# Substitutions in a minibinder against ribonuclease VapC

The target, ribonuclease VapC from Methylobacterium: MIVVDTSAFVAILAEEPEATIFSELLSLAGRRVMSAGTYLECAIVAAGRFGGGVDLDRWLERRSIEVLPVDHALARRAADAFARYGKGRHPAALNFGDCFAYALATALDAPLLFKGEDFARTDVARAGP

The starting binder, 63 residues long: QISLNELIDFLLKILRKKFYKGKSSDVDEDSPSYKKQKKFFHSMSDDEKKKFIKIALKYLNEN

A model of the two together, with the target as the first chain:
């Protein structure tokens, strides 16, 4: 199982250097998931950065990525994640959206697929290089 | 014979260097996130490990 962060979605969509290895890691996983909080962030980025040319639901369906709800328990995990690793509190500097991805990955005891350094400074398991 | 785990560790190191070469922040391989990555990859089945190795080798050969 791999949890997908917005940074991985952007890397694949924008065909960044990581895109091929990220796409293949997703296909290797038995299951691929993101939180509904991450979904919203992806939708906002798709609309703003890619001009609305991305059908996000179709993009996720083609890759068999499931969107999981944010219930109270997950929201509490995300709040604890911000308290521990949040911007202004820790060098990881997790923002609002990052906390949902972190919370889901740690709740499922699953690696997070992400790009960049922020999550690397947390205790979340890293799926990508 | 090299173990699947040793080969995975080697390929992850090469891939990290390829993705982060020349960036201002170097990856801290001793971070909790990377220690847990190693645990996760080592806990995969042999079939999953072989699939990852094939994916990584194909990528490195093409790039």
């Amino acid at each position: 199982m791999i949890v997908v962060d917005t940074s991985a979605f952007v890397a694949i969509l924008a065909e960044e250097p990581e895109a091929t290895i990220f796409s293949e890691l997703l296909s290797l996983a038995g299951r691929r998931v993101m939180s509904a909080g991450t979904y919203l962030e992806c939708a906002i980025v798709a609309a703003g950065r890619f001009g609305g040319g991305v059908d996000l639901d179709r993009w996720l369906e083609r890759r068999s990525i499931e969107v999981l709800p944010v219930d109270h328990a997950l929201a509490r995990r995300a709040a604890d994640a911000f308290a521990r690793y949040g911007k202004g509190r820790h060098p990881a500097a997790l923002n609002f959206g990052d906390c949902f991805a972190y919370a889901l990955a740690t709740a499922l005891d699953a690696p997070l697929l992400f790009k960049g350094e922020d999550f690397a400074r947390t205790d979340v398991a890293r799926a990508g290089p | 014979q090299i173990s699947l785990n040793e080969l995975i560790d080697f390929l992850l190191k090469i891939l990290r260097k390829k993705f982060y070469k020349g960036k201002s922040s170097d990856v801290d391989e001793d971070s909790p996130s990377y220690k847990k990555q190693k645990k996760f990859f080592h806990s995969m089945s042999d079939d999953e490990k072989k699939k990852f190795i094939k994916i990584a080798l194909k990528y490195l050969n093409e790039n």

The site combined a helical face of the target (I21, E24, L25, L28) with its C-terminal stretch (D123 to P129) and the nearby P111. Binder helix 1 lay against I21 and P129, helix 2 ran along the C-terminal stretch, and helix 3 covered the helical face.

All structures and binding effects described here were predicted, and none was measured. Each variant was built on and compared with the reference, meaning the best design so far.

## 1. S33R

Binder S33, in helix 2, touched target A120 and hydrogen-bonded to the backbone of T122 and V124. With S33R, predicted binding went down, although no reliable pose emerged. Arginine's bulky guanidinium group may have been hard to fit so near the target backbone, but the uncertain structure left this a guess. The starting design remained the reference.

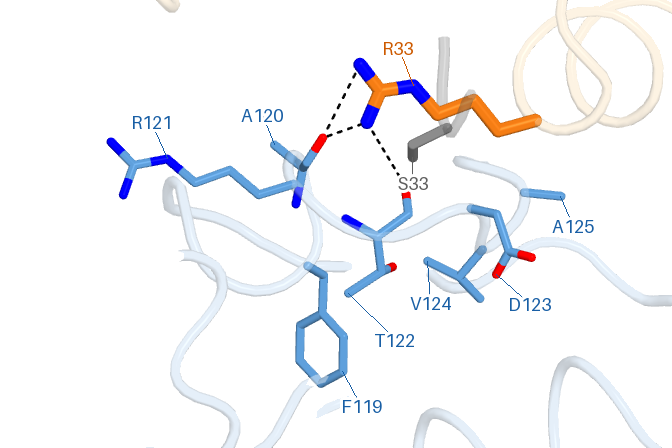
S33R near target A120, T122 and V124, with the old side chain gray, the new one orange and target residues blue. The close-ups each come from a single predicted structure, whose polar contacts are dashed; the discussion ignores those that don't recur across predictions.

## 2. F40Y

Binder F40, also in helix 2, rested against target P111. The F40Y substitution was predicted to enhance affinity greatly. Tyrosine kept the P111 contact, a pairing that suits aromatic rings because they stack well on proline. Its hydroxyl found no evident partner, so the contacts did not explain the size of the gain. F40Y was carried forward.

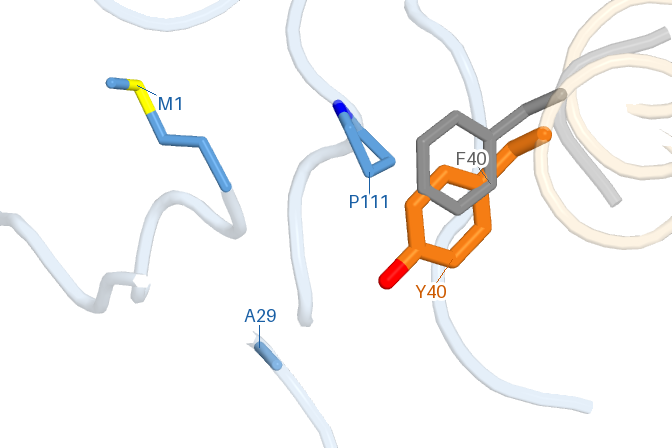
F40Y with target M1, A29 and P111.

## 3. F41Y

The next binder residue, F41, touched target L25 and A127. Changing it to tyrosine stabilized the modelled complex. Y41 gave up L25 but stayed against A127 and hydrogen-bonded to its backbone. The added hydroxyl probably satisfied a polar backbone group, which phenylalanine cannot do. F41Y joined F40Y in the reference.

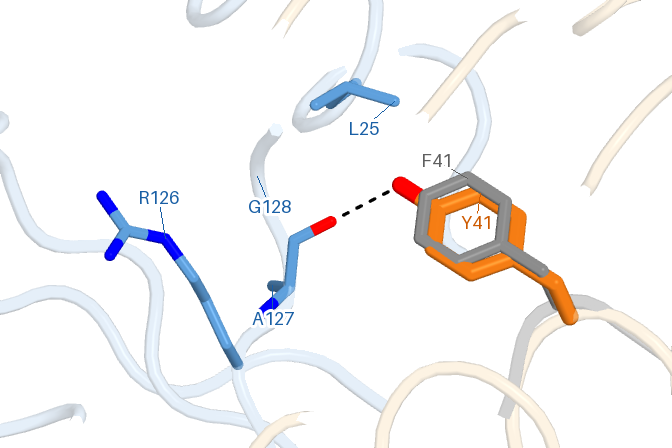
F41Y with target L25, R126, A127 and G128.

## 4. Y41D

Y41D put a short, acidic side chain in place of the binder ring that touched and hydrogen-bonded to target A127. Predicted binding fell sharply. D41 made no lasting contact with the target, and binder Y20 lost its hold on target G116 and R126. Aspartate was probably too short to span the gap. Y41 was retained.

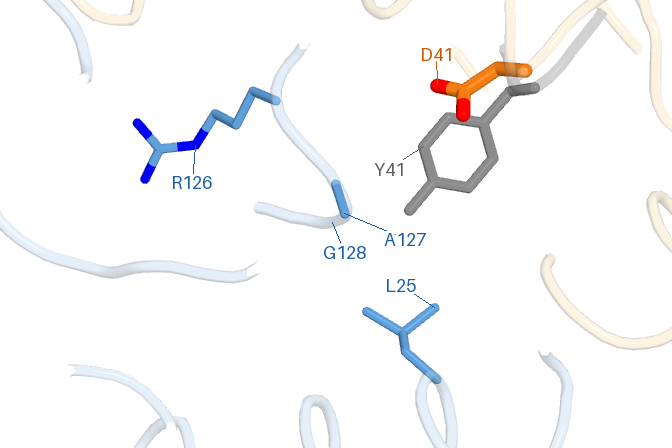
Y41D with target L25, R126, A127 and G128.

## 5. S33K

In the reference, binder S33 touched target A120 and bonded to the V124 backbone. The S33K substitution was roughly neutral for predicted affinity. K33 hydrogen-bonded to the backbone of A120 and T122 and leaned on D123, while other contacts came and went. Lysine's slender chain apparently found a fit, so length and positive charge alone could not explain the arginine result. The reference kept S33.

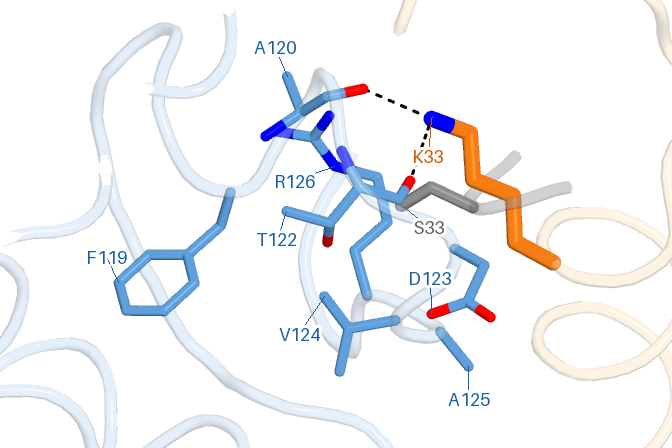
S33K with target A120, T122, D123 and V124.

## 6. Y40M

Y40M replaced the binder ring on target P111 with a flexible, nonpolar chain. The modelled complex was strongly destabilized. M40 still reached P111, but binder Y41 no longer nestled against target A127, nor Y20 against R126. A rigid ring at position 40 may have helped to seat the surrounding interface. The variant was discarded.

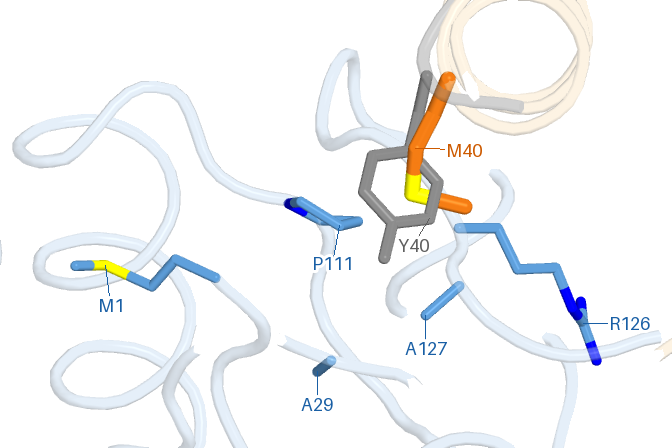
Y40M with target P111, R126 and A127.

## 7. A56N

Binder A56, in helix 3, only grazed target I21. With A56N, predicted binding dropped steeply. N56 was just as marginal a contact, and binder R16 lost touch with target P129. The contacts explained little, but asparagine favors helices less than alanine does, and its polar amide may have disturbed the binder's own packing. A56 stayed.

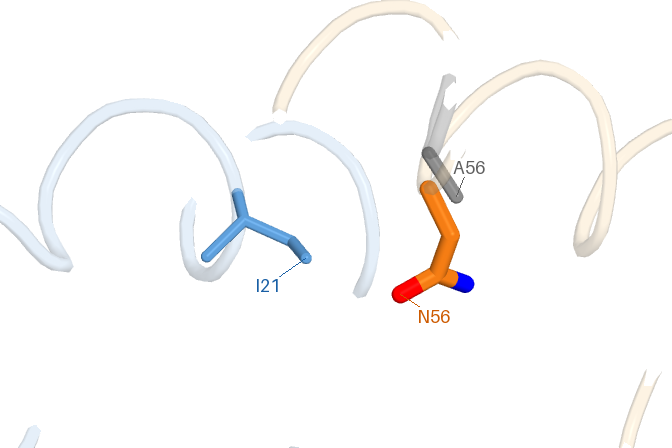
A56N beside target I21.

## 8. Q37E

Binder Q37, in helix 2, lay against target R126 and hydrogen-bonded to the backbone of R126 and G128. The Q37E substitution was predicted to reduce affinity greatly. E37 still touched R126, but the hydrogen bonds vanished and the binder shifted, taking F19 away from target P17 and I21.

Glutamate has nearly the shape of glutamine, but its side chain cannot donate a hydrogen bond to a backbone carbonyl. That probably mattered more than any attraction to the arginine. Q37 was retained.

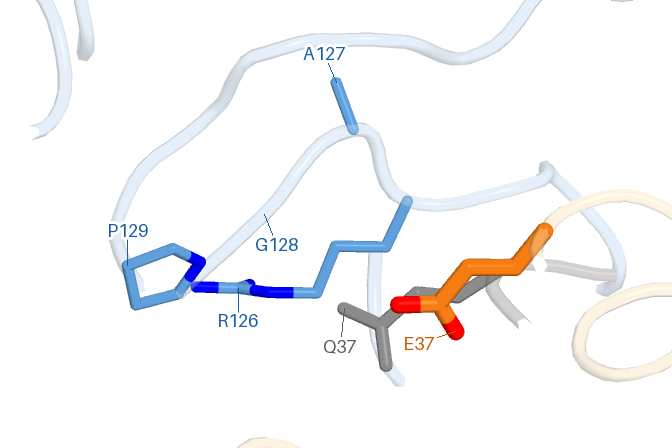
Q37E with target R126, A127, G128 and P129.

## 9. Y41R

Y41R exchanged the binder tyrosine bonded to target A127 for a long, positively charged residue. The complex was predicted to be much less stable, and its pose could not be assigned with confidence. Arginine offered reach and hydrogen-bond donors, but perhaps could not replace a rigid aromatic ring. The reference stood.

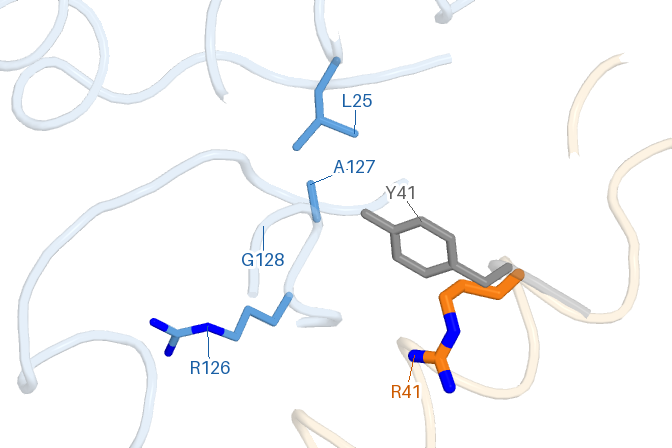
Y41R with target L25, R126, A127 and G128.

## 10. Y40E

Y40E introduced a carboxylate where the binder ring met target P111. Predicted binding went down markedly, with no dependable pose to inspect. Glutamate probably suited this nonpolar contact poorly, since a charged group is costly to strip of water and offers no ring to stack. Y40 stayed.

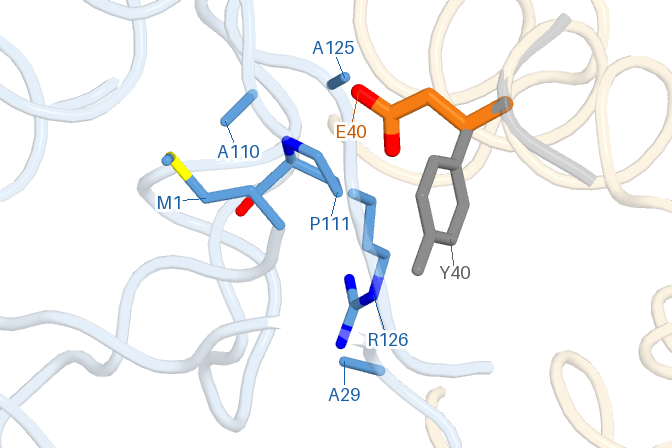
Y40E, laid onto the earlier design's pose, with target M1, A29 and P111.

## 11. L12F and E48Q

Binder L12, in helix 1, only brushed target P129, while E48, in helix 3, lay against target L28. Together, L12F and E48Q were about neutral for predicted affinity. F12 made fuller contact with P129, Q48 stayed on L28, and binder M44 and F52 also reached L28. However, binder Y20 lost contacts with target G116 and R126, and binder D26 lost its salt bridge to target R121. Gains and losses may have cancelled. Neither substitution was kept.

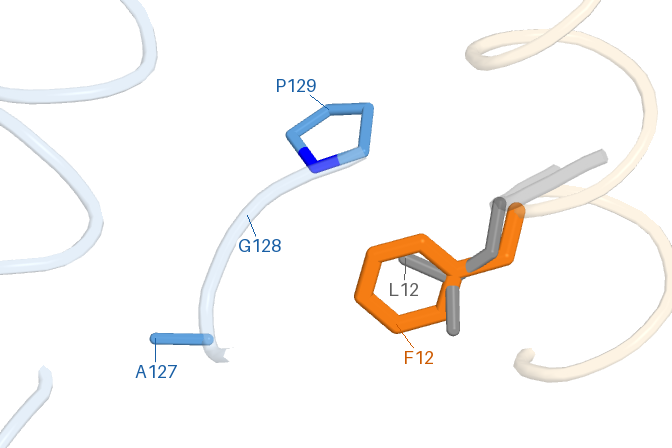
L12F with target A127, G128 and P129.

## 12. Y41N

Y41N placed a small, neutral amide at the binder position that bonded to target A127. The modelled complex was substantially destabilized. Like aspartate, asparagine made no sustained target contact, which suggested that short reach was a problem even without charge. A new salt bridge from binder K58 to target E24 did not compensate. Y41 remained.

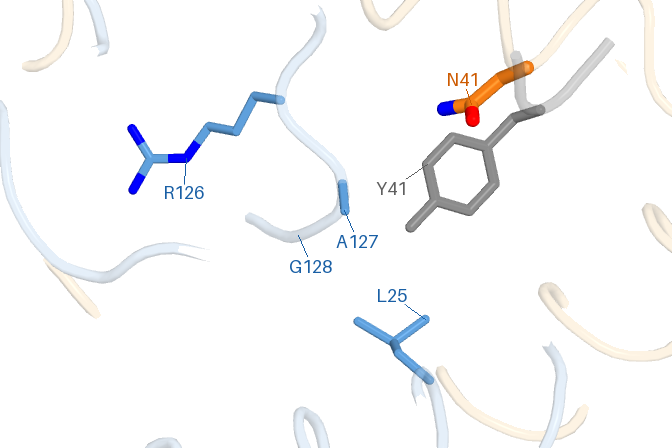
Y41N with target L25, R126, A127 and G128.

## 13. F52V and I55Q

In binder helix 3, F52 rested on target L25 and I55 on E24. With F52V and I55Q together, predicted binding fell a long way. V52 scarcely reached L25 and L28, while Q55 still touched E24. Both changes took nonpolar surface from a leucine-rich patch, a plausible cause, although their separate effects were unknown. The pair was dropped.

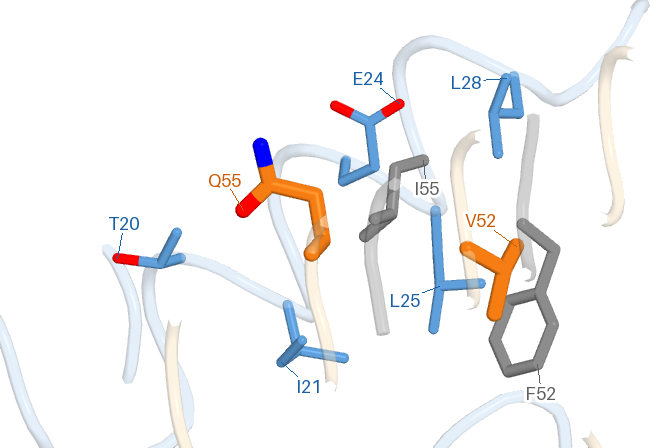
F52V and I55Q with target I21, E24, L25 and L28.

## 14. F19A and Y20D

In binder helix 1, F19 touched target P17, E18, I21 and P129, while Y20 touched and hydrogen-bonded to G116 and R126. The combination of F19A and Y20D was predicted to enhance affinity. A19 kept only P129, D20 had no stable target contact, and the binder moved.

In the new pose, binder M44 met target L28, I55 met I21, and K58 formed a salt bridge with E24, while binder D26 and V27 let go of target R121. Removing the rings may have let helix 3 settle better on the helical face, though neither change could be credited alone. Both were carried forward.

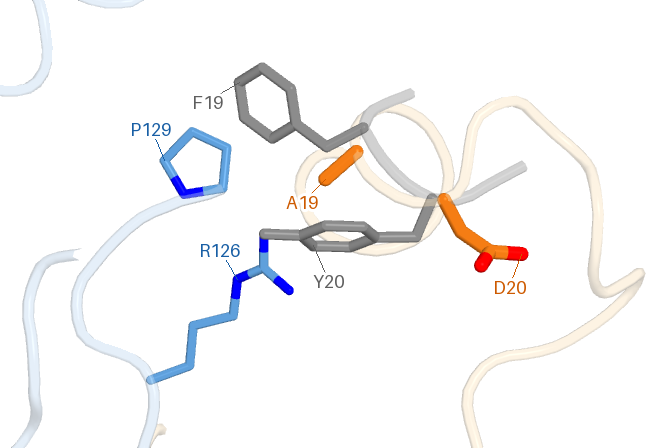
F19A and Y20D with target R126 and P129, the old binder laid onto the new pose.

## 15. L57I

Binder L57, in helix 3, had no persistent contact with the target. L57I left the stability of the modelled complex essentially unchanged. I57 stayed clear of the target too, and swapping similar nonpolar residues away from the interface probably altered little. The reference kept L57.

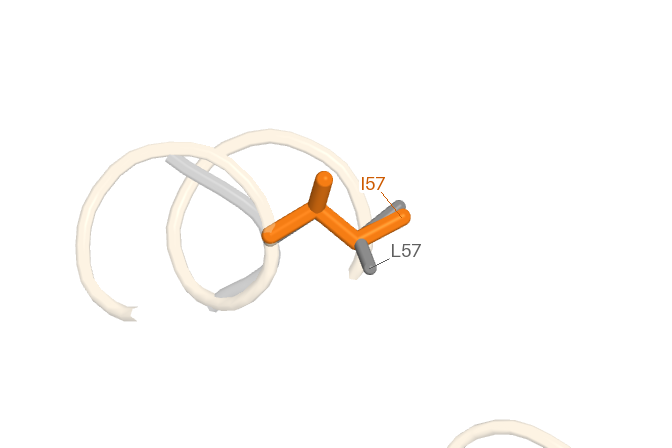
L57I, with no target residue close enough to be drawn.

## 16. Y40V

Y40V put a small, branched side chain in place of the binder ring on target P111. Predicted binding declined steeply. V40 still touched P111, and binder K36 gained a salt bridge to target D123, but binder M44 lost target L28. As with methionine, merely touching the proline seemed insufficient without a broad aromatic face. Y40 was retained.

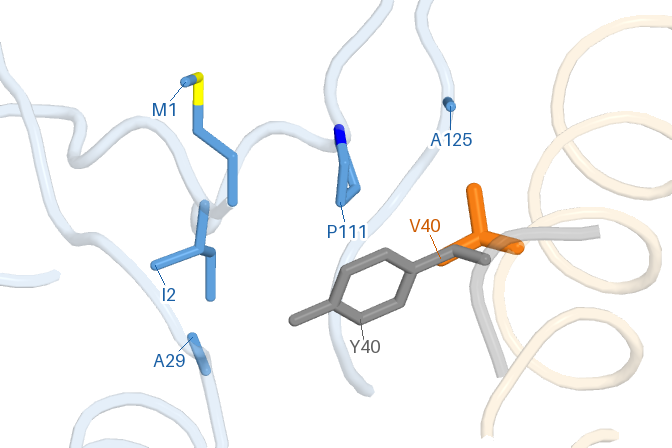
Y40V with target M1, I2, A29, P111 and A125.

## 17. D26E

Binder D26, in a loop, no longer contacted the target consistently in the current pose. The D26E substitution was predicted to have little effect on affinity. E26 found no lasting partner either, so the same charge on a longer arm apparently offered nothing. D26 stayed.

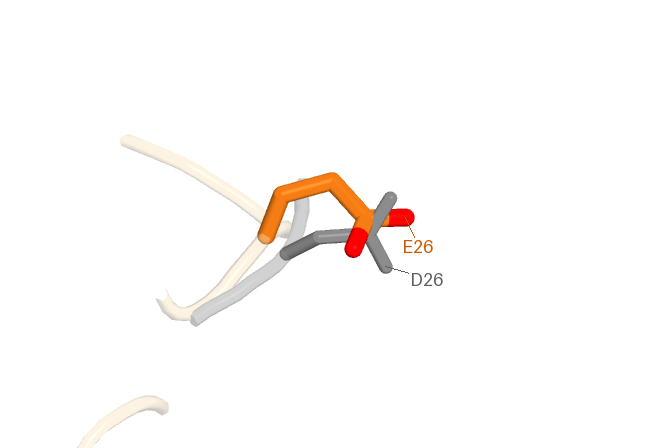
D26E, with no target residue near enough to be shown.

## 18. K36P

Binder K36, in helix 2, lay against target A125. K36P strongly destabilized the predicted complex. P36 still touched A125, but binder S33 lost its hydrogen bond to the target V124 backbone. Proline lacks a backbone NH and probably distorted the helix that aligned this part of the interface. The variant was discarded.

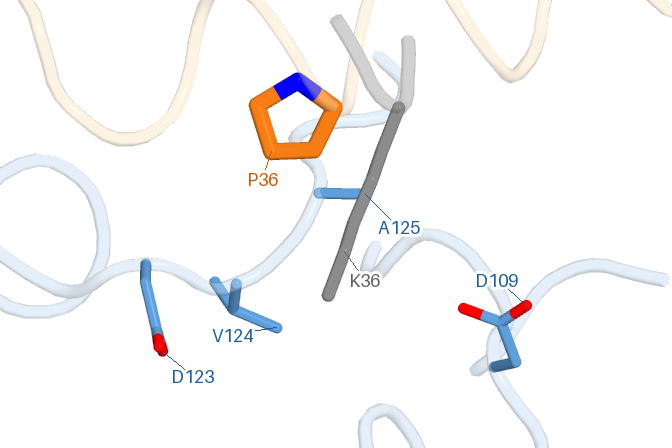
K36P with target D109, D123, V124 and A125.

## The best design

The best design came from variant 14 and carried F19A, Y20D, F40Y and F41Y. It was predicted to bind far better than the starting design, and its interface was modelled with confidence.

Its sequence: QISLNELIDFLLKILRKKADKGKSSDVDEDSPSYKKQKKYYHSMSDDEKKKFIKIALKYLNEN

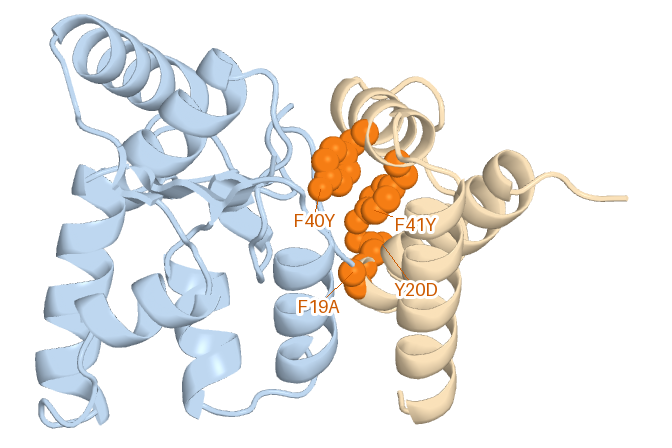
The whole final complex, with the target pale blue, the binder pale orange and the side chains that differ from the start as orange spheres.

## What the predictions favored for this target

Binder helix 2 carried much of the interface. The predictions favored an aromatic ring at position 40, against target P111, with tyrosine well ahead of phenylalanine. They also favored tyrosine at 41 and glutamine at 37, both able to hydrogen-bond to the target backbone between R126 and G128. Position 33 accepted serine or lysine, while arginine fared worse in an uncertain model.

On the helical face, the favored design covered target I21, L25 and L28 with the nonpolar binder residues M44, F52, I55 and Y59, and paired K58 with target E24. Binder L15 and A19 met target P129. Alanine at 19 and aspartate at 20 were preferred to the original rings as a pair, despite making fewer contacts themselves. Conservative changes at 26 and 57 mattered little.

The predictions argued against nonaromatic residues at 40 or 41, glutamate at 37, proline at 36, asparagine at 56, and valine at 52 combined with glutamine at 55. Added salt bridges did not make up for losing either tyrosine at 40 or 41.